Minibinder edits against the protein annotated as RNA signal recognition particle 4.5S RNA

The target is the protein annotated as RNA signal recognition particle 4.5S RNA, with the sequence: MSNYIDGFMLPIPRKHLHEYKAVAEQVAEIWKEYGALAYFEYVGEDLKLEGTRSFAEVVDLQEDEVVVFGWALFSSKEVRDQANKQVPKDPRMGKLVGPLTDKSKLIFDASRMVYGGFQSLV

The starting binder is: GETLLEEFERDARRAESRAELRRVYERFIARQDEAERRGSPAALSASESAFALFFYIFSSISLR

Predicted complex (target, then binder):
Amino acid sequence: MSNYIDGFMLPIPRKHLHEYKAVAEQVAEIWKEYGALAYFEYVGEDLKLEGTRSFAEVVDLQEDEVVVFGWALFSSKEVRDQANKQVPKDPRMGKLVGPLTDKSKLIFDASRMVYGGFQSLV
Amino acid sequence: GETLLEEFERDARRAESRAELRRVYERFIARQDEAERRGSPAALSASESAFALFFYIFSSISLR
């Protein structure tokens, strides 16, 4: 058995970043309760490197958005598969996102999110 | 045909309130649970299930 990660990227409007962080911190704890060894999300800072496709291009980043790049670490694909099927059903997930107070408008565009599983290489 | 994930994405994108989005999400979860129990090829993978959760969370941040 070798470690396994889920990796993801999504665009987040700058004005929503503080609320997103608060939600993400709680989401991280729930994933760890279901077996994630670690959970991290990072905000893009230095994403323009000549000669490469950029992370901003991957998520079609808009003017007032940042890229969030994150991953969850699991001890095996089996643990990851089970966690990913169970966490969405946890009642806290519905309650976690319900009572937000920020009134900013973001027409939903999750089609720009990328998500996938990665097995260990090194 | 339209997959469970495609139907969820379409309905979630059309939702105009958190209550409507939650109903869409709950219907999706129920259908996914049924598909998993039956061993249906329509059942979402673990990656797709996690993606749908993030889709739900991200969408709800911007709704009332």

Structures and effects alike are computational: a prediction, not an assay, decides each outcome.

The first mutant of the binder has tyrosine in place of Ile61, in helix 3, and valine in place of Leu63, in the tail. The predicted effect on binding is positive. The starting binder has no reliable placement, whereas Tyr61 now rests against target His16, plausibly a good partner for an aromatic ring. Val63 makes no lasting contact, but neither edit is tested alone. Both enter the running best.

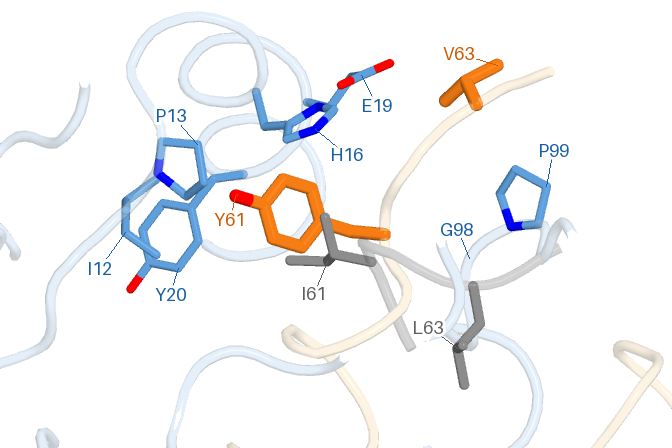
Tyr61 and Val63 near target His16, Glu19 and Tyr20, with old side chains gray, new ones orange and target residues blue. These views use one predicted model apiece and draw its polar contacts as dashes; the text follows the consensus of the predictions, so the two can differ.

Helix 2 takes histidine in place of Arg22 and isoleucine in place of Tyr25. Of the running best and this mutant, the better predicted binder is the running best, by far. Arg22 lay against target Gly94, and Tyr25 hydrogen-bonded to the backbone of target Pro88. Isoleucine cannot make that bond, which may be why the mutant cannot be placed reliably.

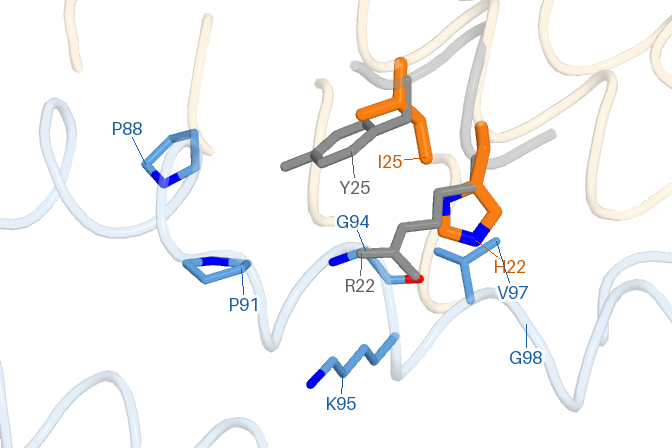
His22 and Ile25 near target Pro88, Gly94 and Lys95.

The mutant with isoleucine in place of Ala12, in helix 1, and asparagine in place of Tyr61 shows reduced predicted binding. Its position on the target is uncertain. Ala12 had no stable contact to lose, so removing the ring beside target His16 is a plausible cause, though added bulk at position 12 could also matter.

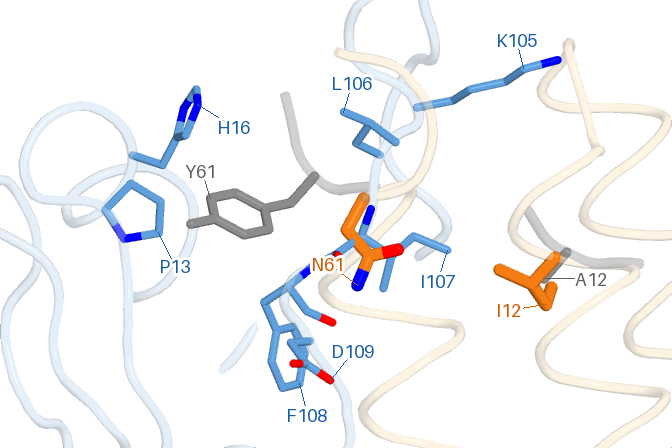
Ile12 and Asn61, overlaid on the earlier pose, near target His16 and Phe108.

Versus the running best, a loop mutant with glutamine in place of Ala15, glutamate in place of Ser17 and arginine in place of Ser62 is predicted to bind far worse. No dependable complex emerges. Of the old residues, only Ser17 even grazed the target, at Leu100, so the contacts do not explain the loss.

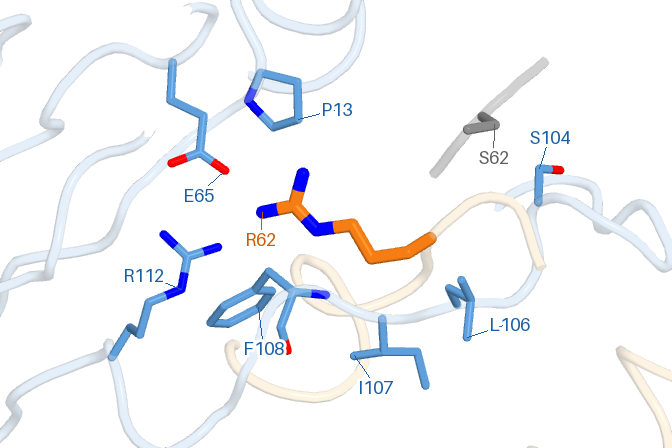
Arg62, overlaid on the earlier pose, near target Ile107 and Arg112.

If helix 3 takes tyrosine in place of Phe54, leucine in place of Phe55 and alanine in place of Ser60, the complex is expected to form far more readily. Tyr54 keeps the aromatic packing with target Phe8, Trp31 and Tyr115 and adds hydrogen bonds to target Trp31 and Tyr39, presumably through its hydroxyl. Leu55 reaches target Phe108 and Met113 as well as Ala110, and Ala60 settles on target Val97, which serine only brushed. The binder also shifts, bringing helix 1 onto target Phe108 and giving up some helix 3 contacts. The credit cannot be divided, and all three edits are kept.

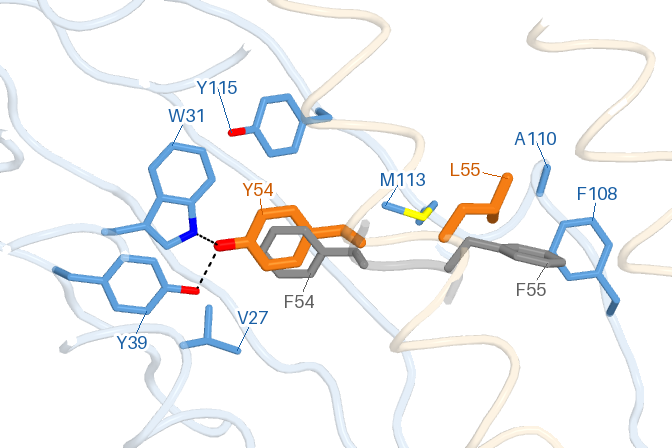
Tyr54 and Leu55 near target Trp31, Tyr39, Phe108 and Met113.

The effect of restoring phenylalanine in place of Leu55, isoleucine in place of Tyr61 and leucine in place of Val63 is predicted to be negative. Position 55 keeps its partners, but position 61 loses target Val23. Val63 packed against target His16, Lys105 and Leu106, whereas leucine only skims the surface, so a looser tail may be responsible.

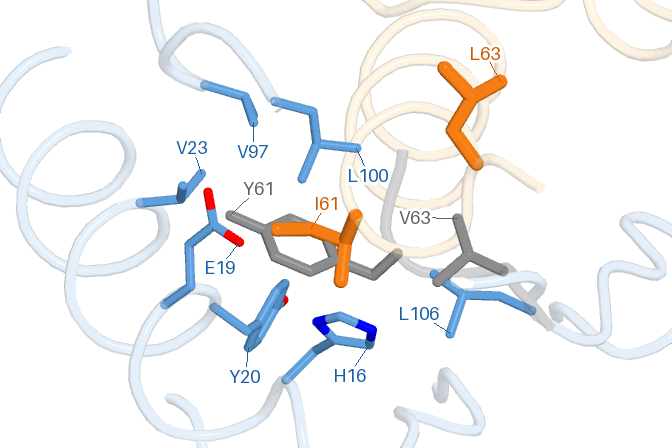
Ile61 and Leu63 near target His16, Val23 and Leu106.

Another mutant has lysine in place of Arg18, leucine in place of Asp33 and arginine in place of Tyr56. The running best is much the better predicted binder of the two. Arg18 and Tyr56 both packed against target Val97, Tyr56 hydrogen-bonded to the backbone of target Gly94, and Asp33 formed a salt bridge with target Lys89. Disturbing these together probably explains why no credible pose remains.

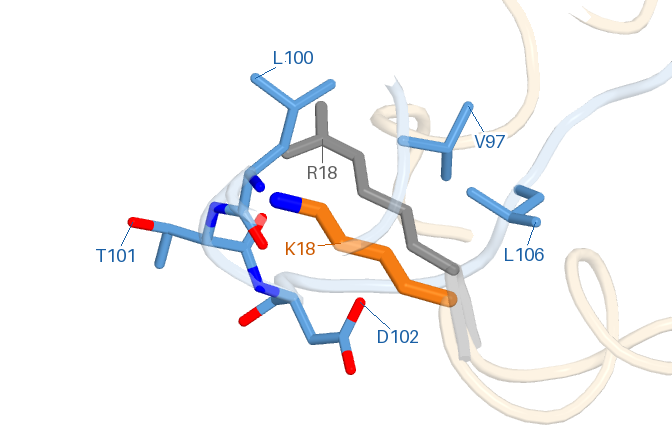
Lys18, overlaid on the earlier pose, near target Val97, Leu100 and Asp102.

The mutant with serine in place of Ala46, in helix 3, shows essentially unchanged predicted binding and is not kept. Serine retains the packing against target Asp81, Asn84 and Lys85 and adds hydrogen bonds to target Arg80 and Asp81. These may merely replace bonds to water.

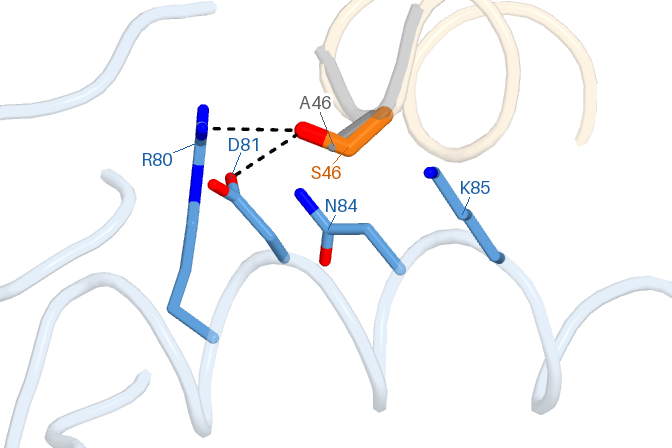
Ser46 near target Arg80, Asp81, Asn84 and Lys85.

Versus the running best, a mutant with methionine in place of both Glu16 and Arg22 and leucine in place of Ala46 is predicted to bind far worse. Glu16 had no regular partner, while Arg22 lay along target Gly94 and Lys95. Leucine may be too big where alanine and serine fit, but without a trustworthy pose the cause stays open.

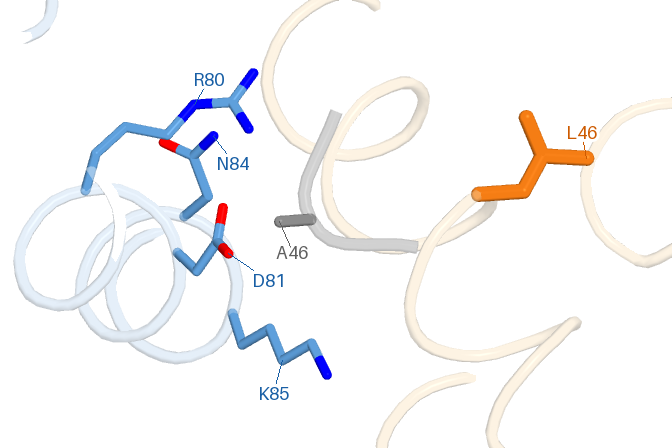
Leu46, overlaid on the earlier pose, near target Asp81, Asn84 and Lys85.

If the binder takes tryptophan in place of Arg18 and glutamine in place of Ser49, the complex is expected to form far less readily. Trp18 gains a hydrogen bond to the backbone of target Gly98 but loses arginine's contacts with target Leu100 and Asp102. Gln49 meets target Lys85, while binder Leu53 leaves target Trp31. The larger side chains may gain local contacts at the expense of the wider fit.

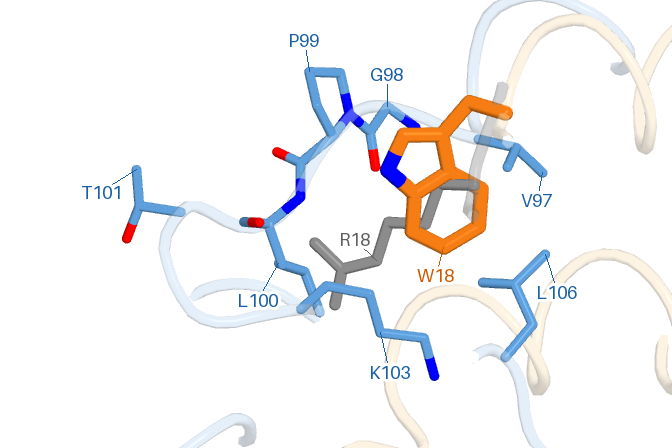
Trp18 near target Val97, Gly98, Pro99 and Leu106.

The predicted effect of tryptophan in place of Tyr61 on binding is negative. The larger ring keeps target His16, Glu19, Tyr20 and Val23 and adds Leu100, but the backbone of binder Arg64 loses its hydrogen bond to target Ser104. The extra bulk may unsettle the tail.

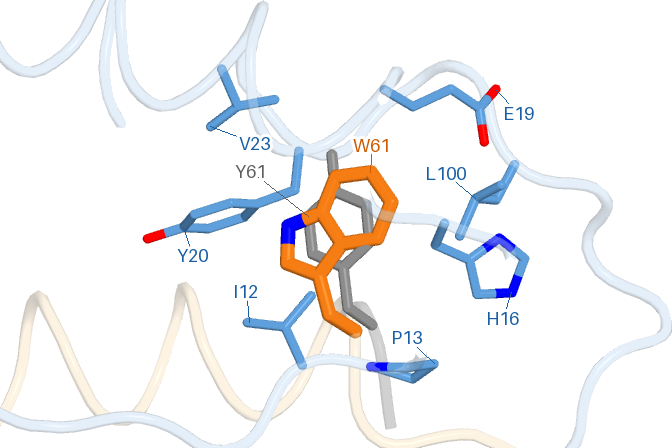
Trp61 near target His16, Tyr20, Val23 and Leu100.

Between the running best and a mutant with tyrosine in place of Leu21, asparagine in place of Ala50 and arginine in place of Tyr61, predictions strongly favor the running best. The mutant has no settled placement. Leu21 touched target Leu106, and Ala50 sat against target Asn84 and Tyr115. Larger, more polar residues may suit those sites poorly, and the ring at position 61 is also gone.

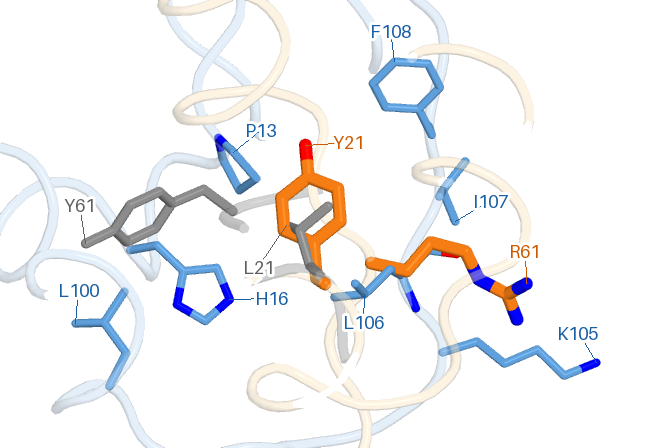
Tyr21 and Arg61, overlaid on the earlier pose, near target His16 and Leu106.

The mutant with valine in place of both Tyr25 and Phe51 and phenylalanine in place of Tyr61 shows sharply reduced predicted binding. It cannot be positioned with confidence. Valine cannot reproduce Tyr25's hydrogen bond to target Pro88 and may fall short of target Met113 and Tyr115, which Phe51 covered. The role of the Tyr61 hydroxyl cannot be separated out.

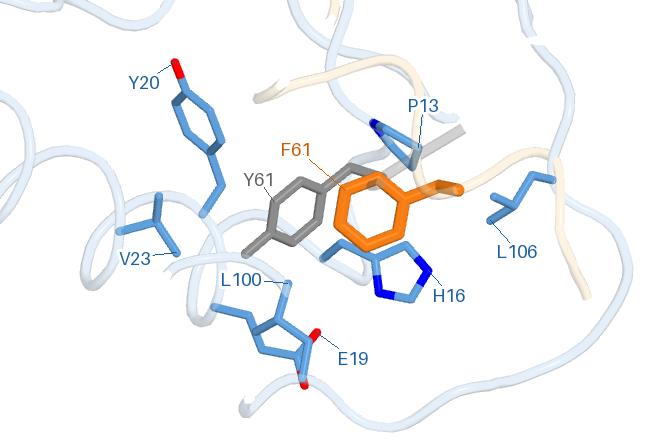
Phe61, overlaid on the earlier pose, near target His16, Glu19 and Tyr20.

Versus the running best, a mutant with valine in place of Ile29, in helix 2, and methionine in place of Ser49, in helix 3, is predicted to bind better. Val29 keeps target Lys89 but gives up Pro88. Met49 packs against that proline, which serine hardly reached, and its flexible nonpolar chain plausibly suits the ring. Binder Ile57 also regains target Leu96. Both edits are carried forward.

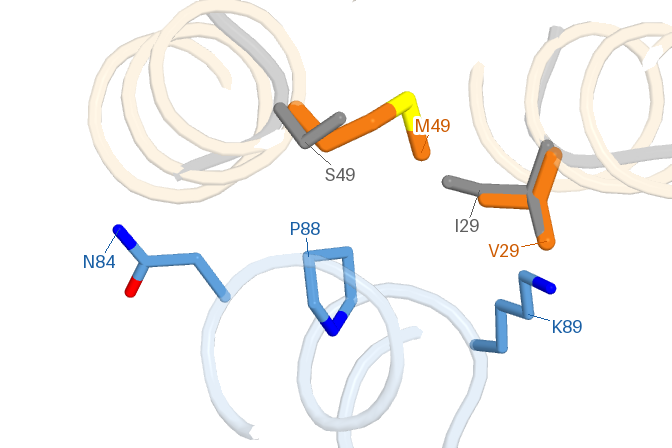
Val29 and Met49 near target Asn84, Pro88 and Lys89.

If the binder takes glutamine in place of Val63, the complex is expected to form far less readily. Valine nestled among target His16, Ser104, Lys105 and Leu106, and glutamine keeps only Leu106. The site appears to prefer a compact nonpolar side chain.

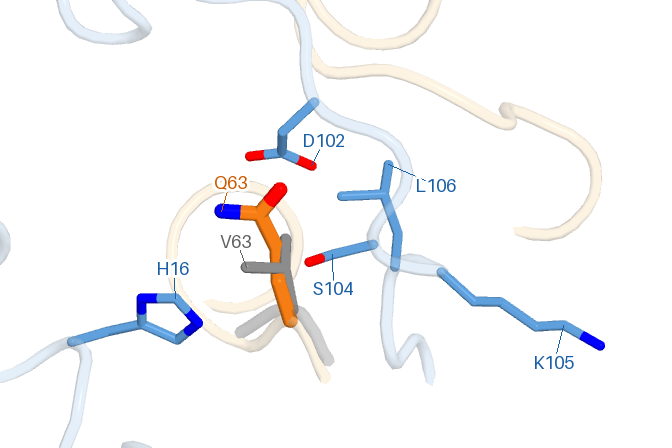
Gln63 near target His16, Ser104, Lys105 and Leu106.

The predicted effect of leucine in place of Arg18 and tryptophan in place of Asp33 is strongly negative. In the running best, these helix 2 residues form salt bridges with target Glu19 and Lys89, respectively. Neither replacement is charged, which may explain why the mutant finds no convincing pose.

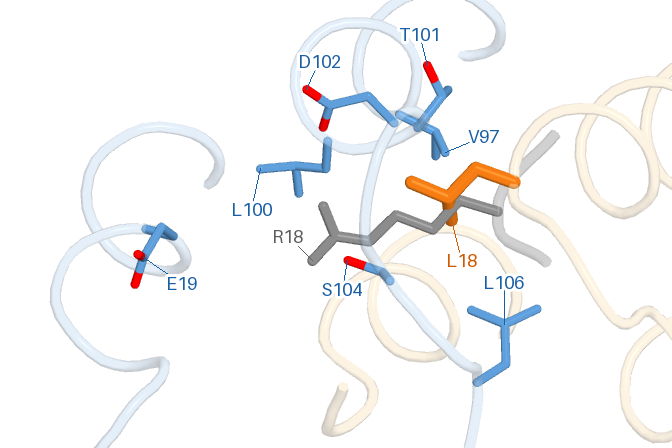
Leu18 near target Glu19, Val97 and Leu100.

Of the running best and a mutant with leucine in place of Phe58, in helix 3, the better predicted binder is the mutant. Leucine keeps the contact with target Pro11 and adds Met113, so it may fit better than the rigid ring. Binder Tyr61 also gains target Ile12, and binder Arg18 bonds to the backbone of target Gly98, though some packing on target Val97 and Tyr20 is lost. The edit is kept.

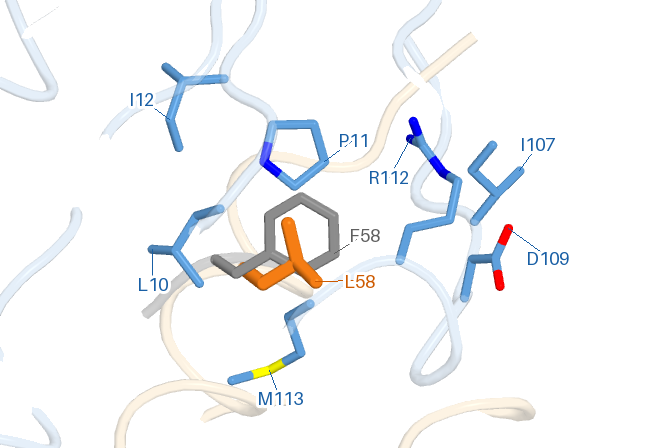
Leu58 near target Pro11, Ile12 and Met113.

The best design overall carries Val29, Met49, Tyr54, Leu55, Leu58, Ala60, Tyr61 and Val63, and is predicted to bind far better than the start. Its sequence is: GETLLEEFERDARRAESRAELRRVYERFVARQDEAERRGSPAALSASEMAFALYLYILSAYSVR

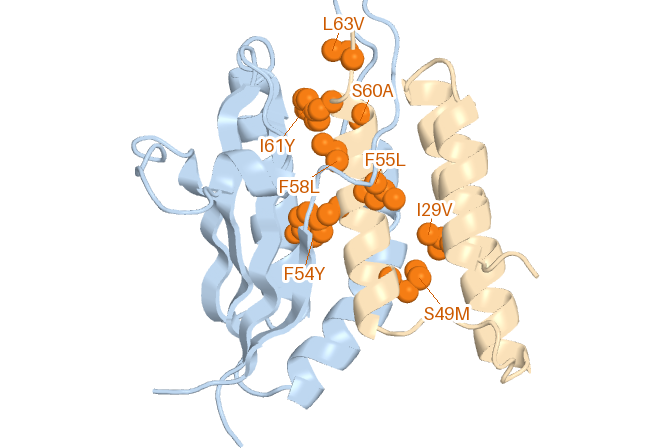
The final complex, with the target pale blue, the binder pale orange and side chains that differ from the start as orange spheres.

The predictions favor a largely nonpolar helix 3 as the core of the interface: tyrosine at binder position 54 to hydrogen-bond with target Trp31 and Tyr39, leucines at 55 and 58 against target Met113, methionine at 49 on target Pro88, and alanine at 60 on target Val97. Near target His16, they favor tyrosine at 61 and valine at 63. Single edits support the choices at 58, 61 and 63, while the rest come from combinations.

They also favor keeping binder Arg18 and Asp33 for salt bridges, Tyr25 and Tyr56 for bonds to the target backbone, an aromatic ring at 51 and small residues at 46 and 50, again mostly on the evidence of combined edits. They disfavor tryptophan at 61, glutamine at 63, and added bulk that gains one contact while costing others.